User: The target is the copper homeostasis periplasmic binding protein CopC from Rhodoblastus.

Target sequence: MQEKLRRRTLVSVLSFCAMVESASAHAHLQSANPAPDSIVATAPQEVWIAFSEAVEPSMSAIEIVGVQGPVAATGKAYVDQAAPAALIVKLAQPLPAGAYETRWRCVGKDSHAMRGSYHFEVRP

Starting binder: VSPIESIPSPDATLYFELDEDGDLVIADDAELRGEGPTPTVYARDDPDFAPTLARLREMVAAANQ

Predicted structure:
Amino acid sequence: MQEKLRRRTLVSVLSFCAMVESASAHAHLQSANPAPDSIVATAPQEVWIAFSEAVEPSMSAIEIVGVQGPVAATGKAYVDQAAPAALIVKLAQPLPAGAYETRWRCVGKDSHAMRGSYHFEVRP
Amino acid sequence: VSPIESIPSPDATLYFELDEDGDLVIADDAELRGEGPTPTVYARDDPDFAPTLARLREMVAAANQ
């Protein structure tokens, strides 16, 4: 159980240390409704995004953009107190059939700002 | 209007200012290229104005540490 076995053990430890997973502070959109890259049959009346962290809703935002430009919302994005990682925006009217982009900004309770976008389609 | 203040993060930069009417305006770096959400605006009489501004100023102070 000689020097070679000990070297293999050391190499495994070094490889594990050298393979530090990039646990970046990057925002993780965990789920959304409408989901990214989805086609929905029912015109949504709200859009929500569940994040990996609780968010500061007052500095966060969701905006939906269609072919005719930004979609009207009834108010600012907010969280349900029961689900503080889920940012919600209510739409002024049901979305017509078409392609849409969700643009979002999220500020976590840890003060990290994150942003992104994704697409979905409404095909009743 | 106030000077635009910024709070950099690894994944985004947050900007805020008080505009000509004294309203709080919040945006991100994608908005500056027309790619993000439109700015969030709090009127002075909005109950969220003061606590949101206070939180943003805390974040700026921490970023300068």
């Amino acid at each position: 159980m000689q020097e070679k076995l000990r070297r293999r053990t050391l190499v495994s430890v070094l490889s594990f240390c050298a393979m530090v997973e990039s646990a970046s502070a990057h925002a993780h959109l965990q789920s959304a409704n409408p989901a990214p890259d989805s086609i929905v049959a029912t015109a949504p009346q709200e859009v929500w995004i569940a994040f990996s962290e609780a968010v500061e809703p007052s500095m966060s935002a969701i905006e939906i953009v269609g072919v005719q430009g930004p979609v009207a919302a009834t108010g600012k994005a907010y969280v349900d107190q029961a689900a503080p990682a889920a940012l919600i925006v209510k739409l002024a009217q049901p979305l017509p059939a078409g392609a849409y982009e969700t643009r979002w900004r999220c500020v976590g309770k840890d003060s990290h700002a994150m942003r992104g976008s994704y697409h979905f389609e409404v095909r009743p | 209007v106030s000077p635009i203040e910024s709070i950099p993060s690894p994944d985004a930069t947050l900007y805020f200012e008080l505009d000509e009417d004294g309203d709080l305006v919040i945006a991100d770096d994608a908005e500056l290229r027309g790619e993000g959400p439109t700015p969030t605006v709090y009127a002075r009489d909005d109950p969220d104005f003061a606590p949101t501004l206070a939180r943003l100023r805390e974040m700026v102070a921490a970023a300068n540490q």

All structures and binding outcomes here are predicted, and none is measured.

How would binding shift if the binder took on Ser9→Tyr + Glu17→Tyr + Pro37→Leu?

Expert: It is predicted to strengthen, so this variant becomes the reference, the design that further mutations build on. Leu37 keeps proline's contacts with target Ala61, Arg103 and Trp104 and extends from its loop to Ile62 and Glu63. In the first strand, Tyr9 trades serine's hydrogen bond to the target's Ala113 backbone for one to the Ser111 backbone, and rests against His112. Tyr17 makes no lasting contact. Binder Glu31 also replaces Asp28 as the partner of target Arg105. Fuller packing may explain the gain, but no single mutation can be credited.

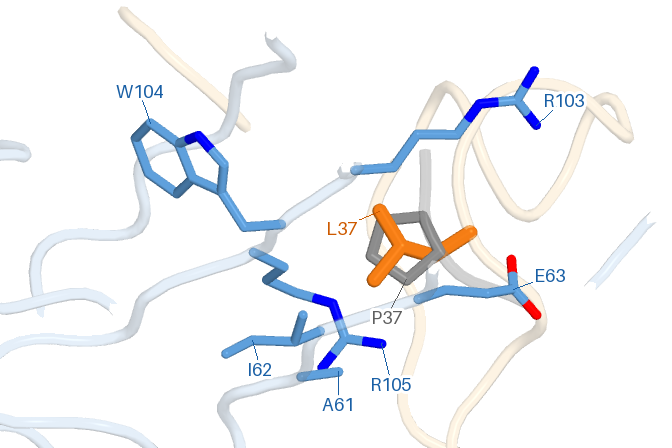
Pro37→Leu near target Ala61, Ile62, Glu63, Arg103 and Trp104, with the old side chain gray, the new one orange and target residues blue. Only one of the repeated predictions is pictured each time, with dashes for its possible hydrogen bonds; the text counts only contacts that most of the models share.

User: Compared with the reference, does Ala30→Ser + Glu31→Gly + Ala63→Ser improve binding?

Expert: No, predicted binding declines, and the reference stays. In the first helix, Ser30 lies against target Arg115, which alanine only grazes, but Gly31 gives up the salt bridge to target Arg105. Binder position 63 is off the interface. The lost charge pair is a plausible cause, and glycine may also loosen the helix.

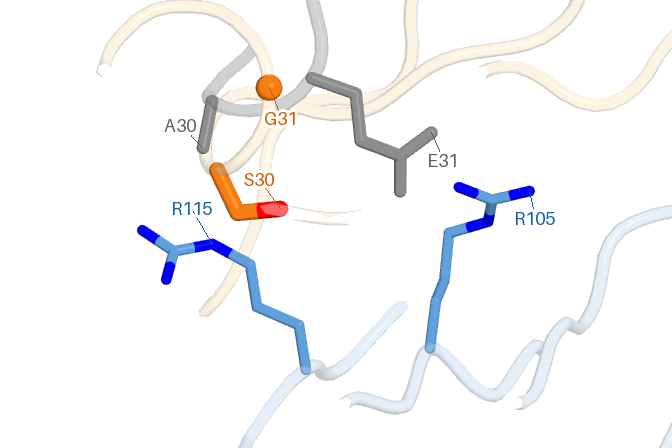
Ala30→Ser + Glu31→Gly beside target Arg105 and Arg115.

User: Is binding enhanced by Ala30→Glu?

Expert: No, it is predicted to be essentially unaltered, so the mutation is not kept. Glu30 turns alanine's glancing contact with target Arg115 into packing and a salt bridge, and the pose shifts. Binder Asp28 and Asp29 already pair with that arginine, so another acid may add little.

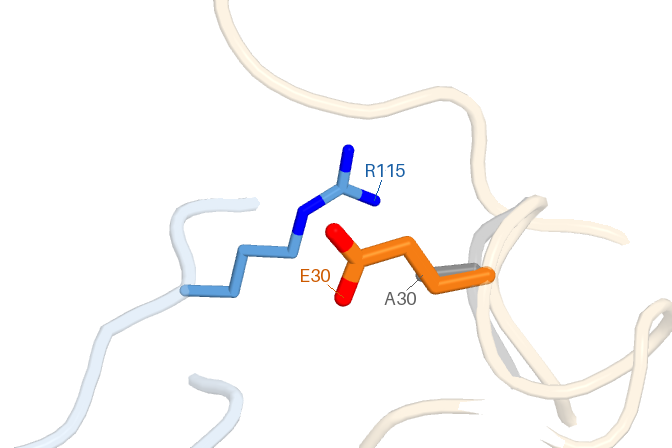
Ala30→Glu beside target Arg115.

User: How would binding shift with Tyr42→Phe + Asp46→Tyr + Arg55→Phe?

Expert: It is predicted to weaken greatly, and the variant is dropped. In the reference, binder Tyr42 hydrogen-bonds to the backbone of target Ser58, binder Asp46 brushes target Lys76, and binder Arg55 forms a salt bridge with target Glu56. The variant cannot be placed reliably, so its contacts are unknown. Phenylalanine offers neither tyrosine's hydroxyl nor arginine's charge, and either loss could matter.

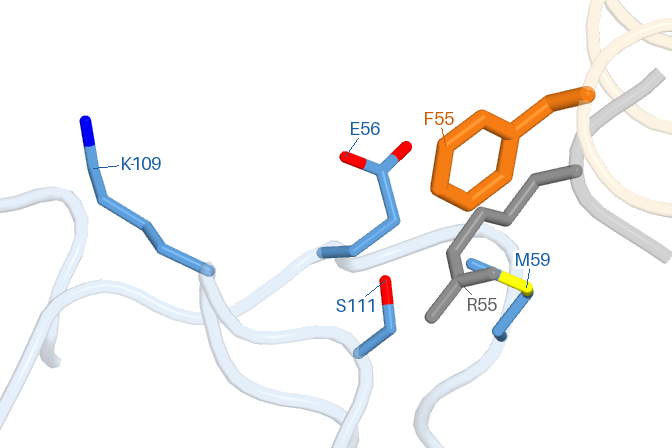
Arg55→Phe with target Glu56, Met59, Lys109 and Ser111.

User: Does the Thr38→Ser version bind better than the reference?

Expert: No, predicted binding is on a par, and threonine stays. Although the pose moves, this loop residue still hydrogen-bonds to target Glu63 through both backbone and side chain. Serine retains the hydroxyl, which suggests that threonine's methyl group contributes little.

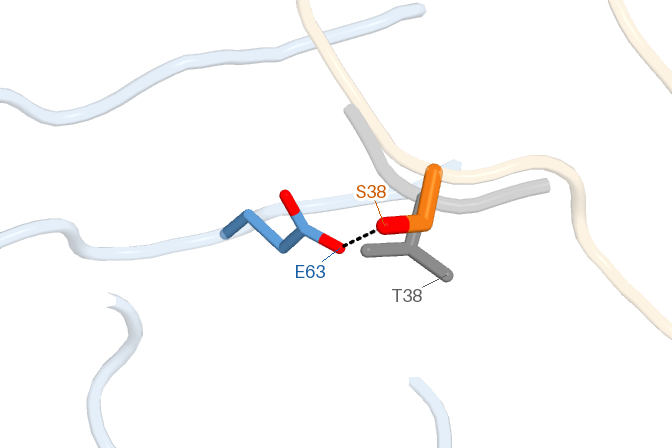
Thr38→Ser next to target Glu63.

User: Does Asp11→Asn + Ile26→Val + Arg55→Phe enhance binding?

Expert: No, modelled binding is sharply diminished, so the reference holds. Asn11 loses aspartate's contact with target Met114, and the shorter Val26 no longer reaches target Met59. In the second helix, Phe55 lies against target Glu56 and Met59 but cannot form arginine's salt bridge. Both variants carrying Phe55 fare badly, which hints that the charge matters, though neither isolates it.

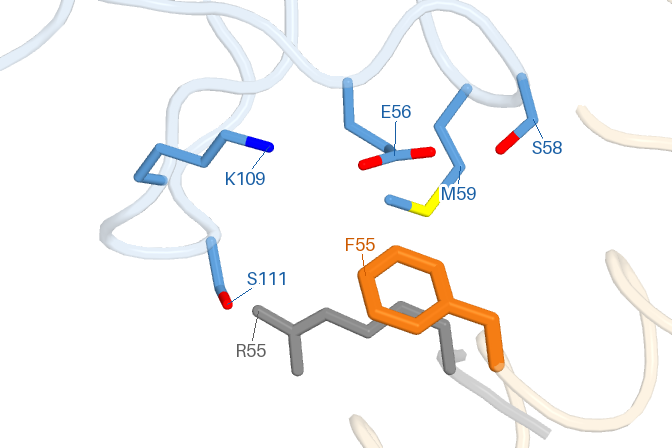
Arg55→Phe among target Glu56, Ser58, Met59, Lys109 and Ser111.

User: What would Glu31→Ser do to binding?

Expert: It is expected to weaken it severely, so Glu31 stays. Serine is short and uncharged, and the salt bridge to target Arg105 disappears. Binder Asp28 pairs with that arginine instead, apparently without compensating, while binder Thr52 loses its hydrogen bond to target Ser58. This single mutation supports the idea that losing Glu31 also hurts the Gly31 variant.

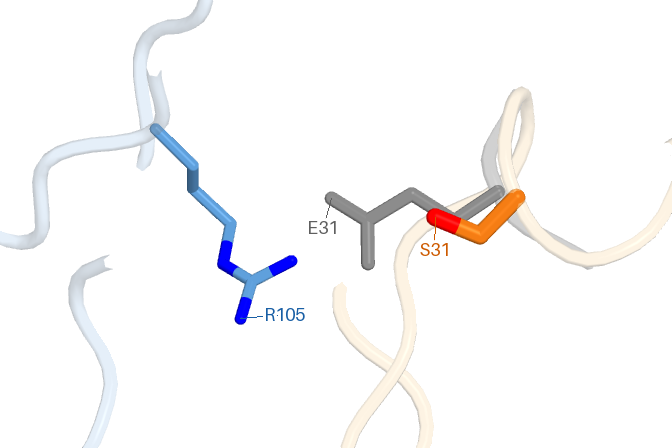
Glu31→Ser beside target Arg105.

User: Against the reference, does Ala30→Glu + Val41→Arg improve binding?

Expert: Yes, predicted binding improves, and this becomes the reference. Glu30 again gains packing and a salt bridge with target Arg115, and binder Arg33 no longer sits close to that like charge. In the fourth strand, Arg41 simply keeps valine's backbone hydrogen bond to target Lys76. Since Glu30 alone makes little difference, Arg41 seems to contribute, by itself or in combination, but its contacts do not show how.

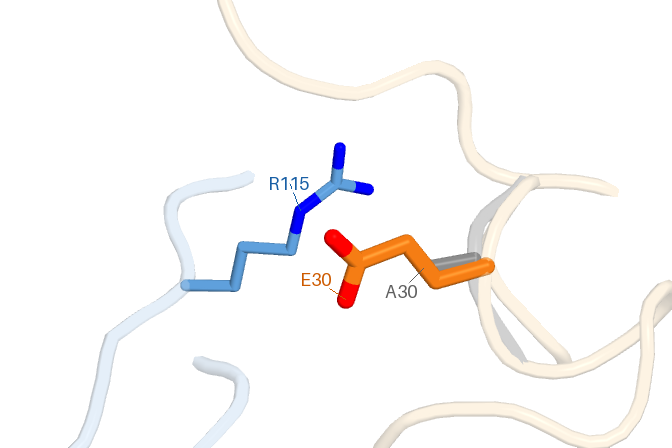
Ala30→Glu with target Arg115.

User: Is binding enhanced by Thr38→Ser on this new reference?

Expert: No, computed binding is essentially unchanged, and Thr38 remains. The pose shifts again while the hydrogen bonds to target Glu63 persist, so either small hydroxyl side chain appears to serve.

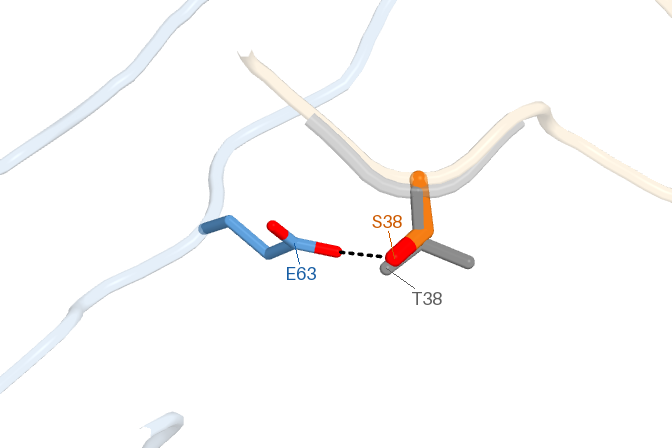
Thr38→Ser near target Glu63, with the old binder laid onto the new pose.

User: How would binding respond to Leu14→Tyr + Leu37→Pro?

Expert: It is predicted to fall steeply, and neither mutation is kept. In the second strand, Tyr14 retains leucine's contact with target Val107, adding Ala113 and a hydrogen bond to the Ser111 backbone. Pro37 loses touch with target Ile62 and Glu63, and neighbouring binder Gly36 loses its backbone hydrogen bond to target Arg103. That fits a preference for leucine in this loop, although the bulky Tyr14 could also be responsible.

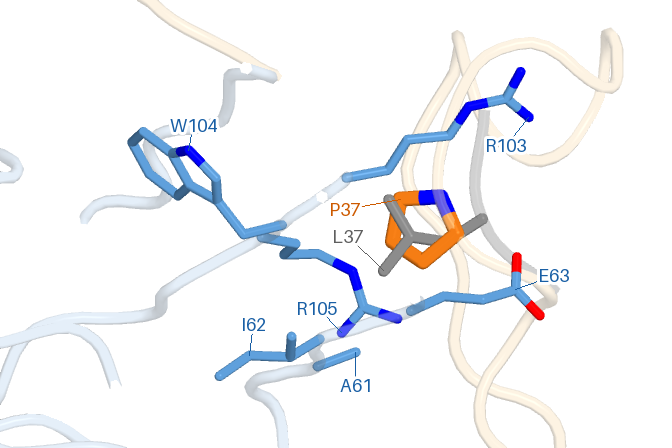
Leu37→Pro with target Ala61, Ile62, Glu63, Arg103, Trp104 and Arg105.

User: Does the Ala12→Met version improve on the reference?

Expert: Yes, modelled binding improves, making this the new reference. Alanine touches only target Ala113, whereas methionine reaches from the binder's second strand along target Ala113, Met114 and Arg115. Its long, flexible, nonpolar side chain probably covers that strand more fully. Elsewhere, binder Arg55 gains a hydrogen bond to target Ser111, while binder Leu14 loses contact with target Val107.

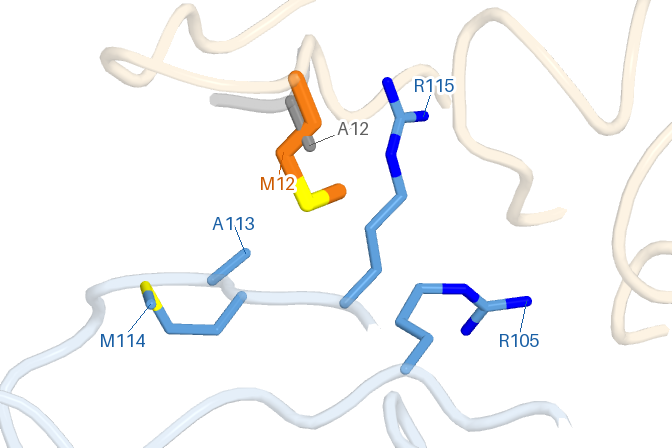
Ala12→Met near target Arg105, Ala113, Met114 and Arg115, with the old binder laid onto the new pose.

User: Is binding enhanced by Pro8→Leu?

Expert: No, it is predicted to stay about the same, and Pro8 is retained. Neither residue makes lasting contact with the target from this spot in the first strand, so the extra nonpolar surface probably has nothing to settle against.

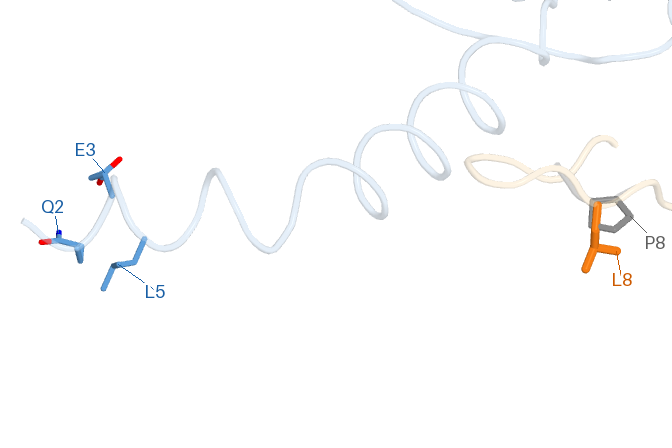
Pro8→Leu with target Gln2, Glu3 and Leu5.

User: How would binding shift if the binder took on Glu30→Asp?

Expert: It is not expected to shift, so Glu30 stays. Aspartate is shorter but still rests against target Arg115 and forms the salt bridge. The length of the acid seems unimportant here, perhaps because arginine is flexible enough to meet either.

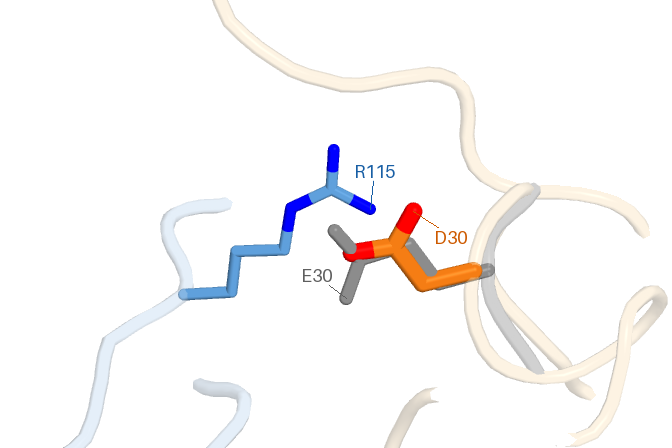
Glu30→Asp beside target Arg115.

User: Compared with the reference, does Asp28→Tyr + Asp29→Glu + Glu31→Asp bind better?

Expert: No, predicted binding declines sharply, and the reference stands. In the third strand, Tyr28 lies against target Arg105, Ala113 and Arg115 and hydrogen-bonds to the Cys106 backbone, but forfeits aspartate's salt bridge to Arg115. Binder Glu29 loses its link to that arginine too, while Asp31 still pairs with target Arg105. The new packing may be a poor trade for charge pairing, though the mutations cannot be separated.

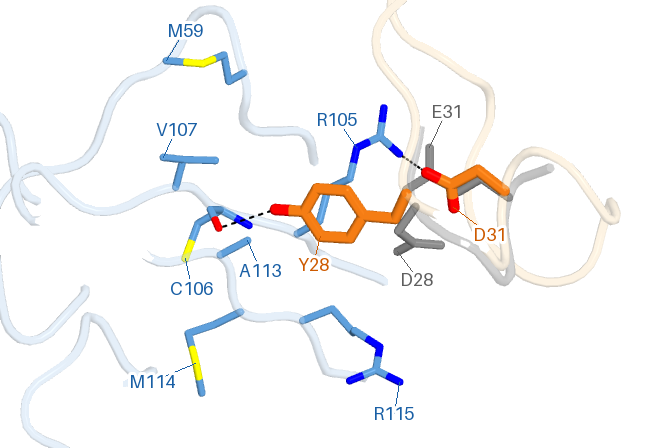
Asp28→Tyr + Glu31→Asp among target Met59, Arg105, Cys106, Ala113 and Arg115.

User: Does Tyr9→Phe + Asp28→Glu enhance binding?

Expert: No, computed binding is greatly diminished, and the variant is set aside. Phe9 still meets target His112 and Ala113, but without a hydroxyl it loses the hydrogen bond to the Ser111 backbone. The longer Glu28 pairs with both target Arg105 and Arg115, while binder Asp11 and Glu30 lose their hold on Arg115. Either the missing hydroxyl or this rearrangement could be the cause, conservative as both mutations look.

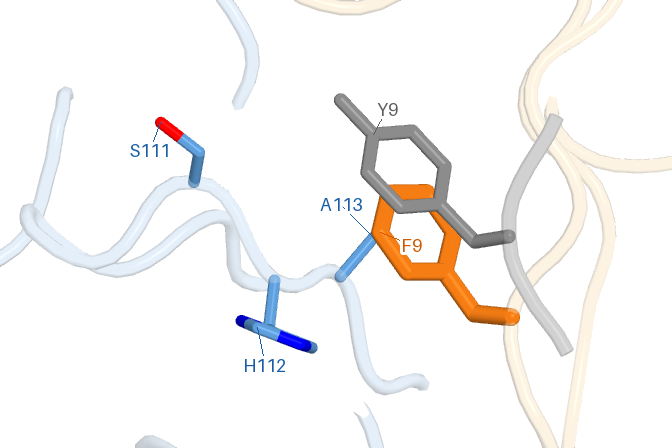
Tyr9→Phe beside target Ser111, His112 and Ala113.

User: What would happen to binding with Tyr42→Asp?

Expert: It is predicted to become far weaker, so Tyr42 stays. From the fourth strand, tyrosine lies against target Ser58 and Lys76 and hydrogen-bonds to the Ser58 backbone. No dependable bound arrangement emerges with aspartate. An acid might seem a good partner for the lysine, but it probably cannot replace the ring's surface and reach.

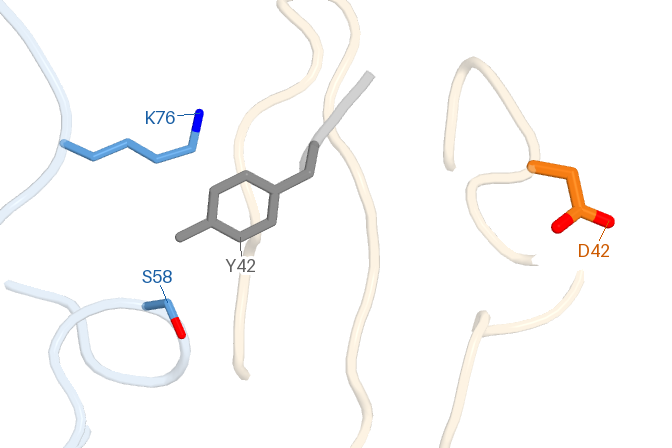
Tyr42→Asp near target Ser58 and Lys76, with the variant laid onto the reference pose.

User: Does Pro10→Gly + Arg41→Ala + Tyr42→Lys improve binding over the reference?

Expert: No, predicted binding drops a long way, and the reference is unchanged. In the reference, binder Pro10 touches target His112, Arg41 bonds through its backbone to target Lys76, and Tyr42 spans target Ser58 and Lys76. The variant's placement is too uncertain to read new contacts. Lys42 may repel the target's lysine, and Gly10 may loosen its loop. The effects are not separable, but every variant that replaces Tyr42 fares far worse.

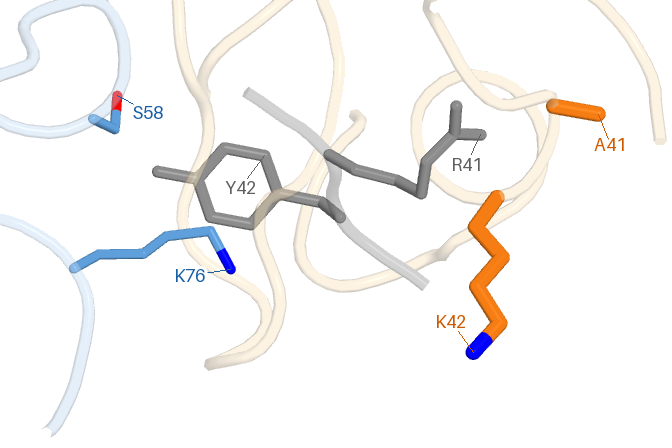
Tyr42→Lys + Arg41→Ala near target Ser58 and Lys76, with the variant laid onto the reference pose.

User: Which design is best overall?

Expert: The one carrying Ser9→Tyr + Ala12→Met + Glu17→Tyr + Ala30→Glu + Pro37→Leu + Val41→Arg. It is predicted to bind far better than the starting binder, and its interface is modelled with confidence.

Final binder: VSPIESIPYPDMTLYFYLDEDGDLVIADDEELRGEGLTPTRYARDDPDFAPTLARLREMVAAANQ

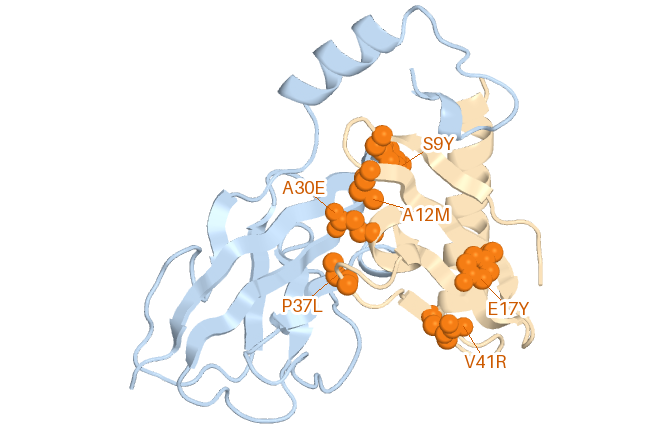
The final complex, with the target pale blue, the binder pale orange and side chains that differ from the start as orange spheres.

User: What does this target want from a binder?

Expert: The predictions favor acids facing the target's arginines, with close packing around them. The clearest evidence, from single mutations, supports binder Glu31 pairing with target Arg105, the long nonpolar Met12 lying along target Ala113 to Arg115, and the aromatic Tyr42 against target Ser58 and Lys76.

Combined mutations give less certain support to binder Tyr9 at the target's Ser111 backbone, Leu37 across target Ala61 to Glu63, Asp28 and Asp29 beside target Arg115, and Arg55 opposite target Glu56. Binder position 38 accepts threonine or serine, and position 30 accepts either acid.

The predictions argue against replacing Tyr42 or removing the charge at position 31, and more tentatively against putting aromatic rings in place of the charges at positions 28 and 55. They also favor preserving the existing polar contacts, since an added salt bridge or extra packing does not reliably improve modelled binding.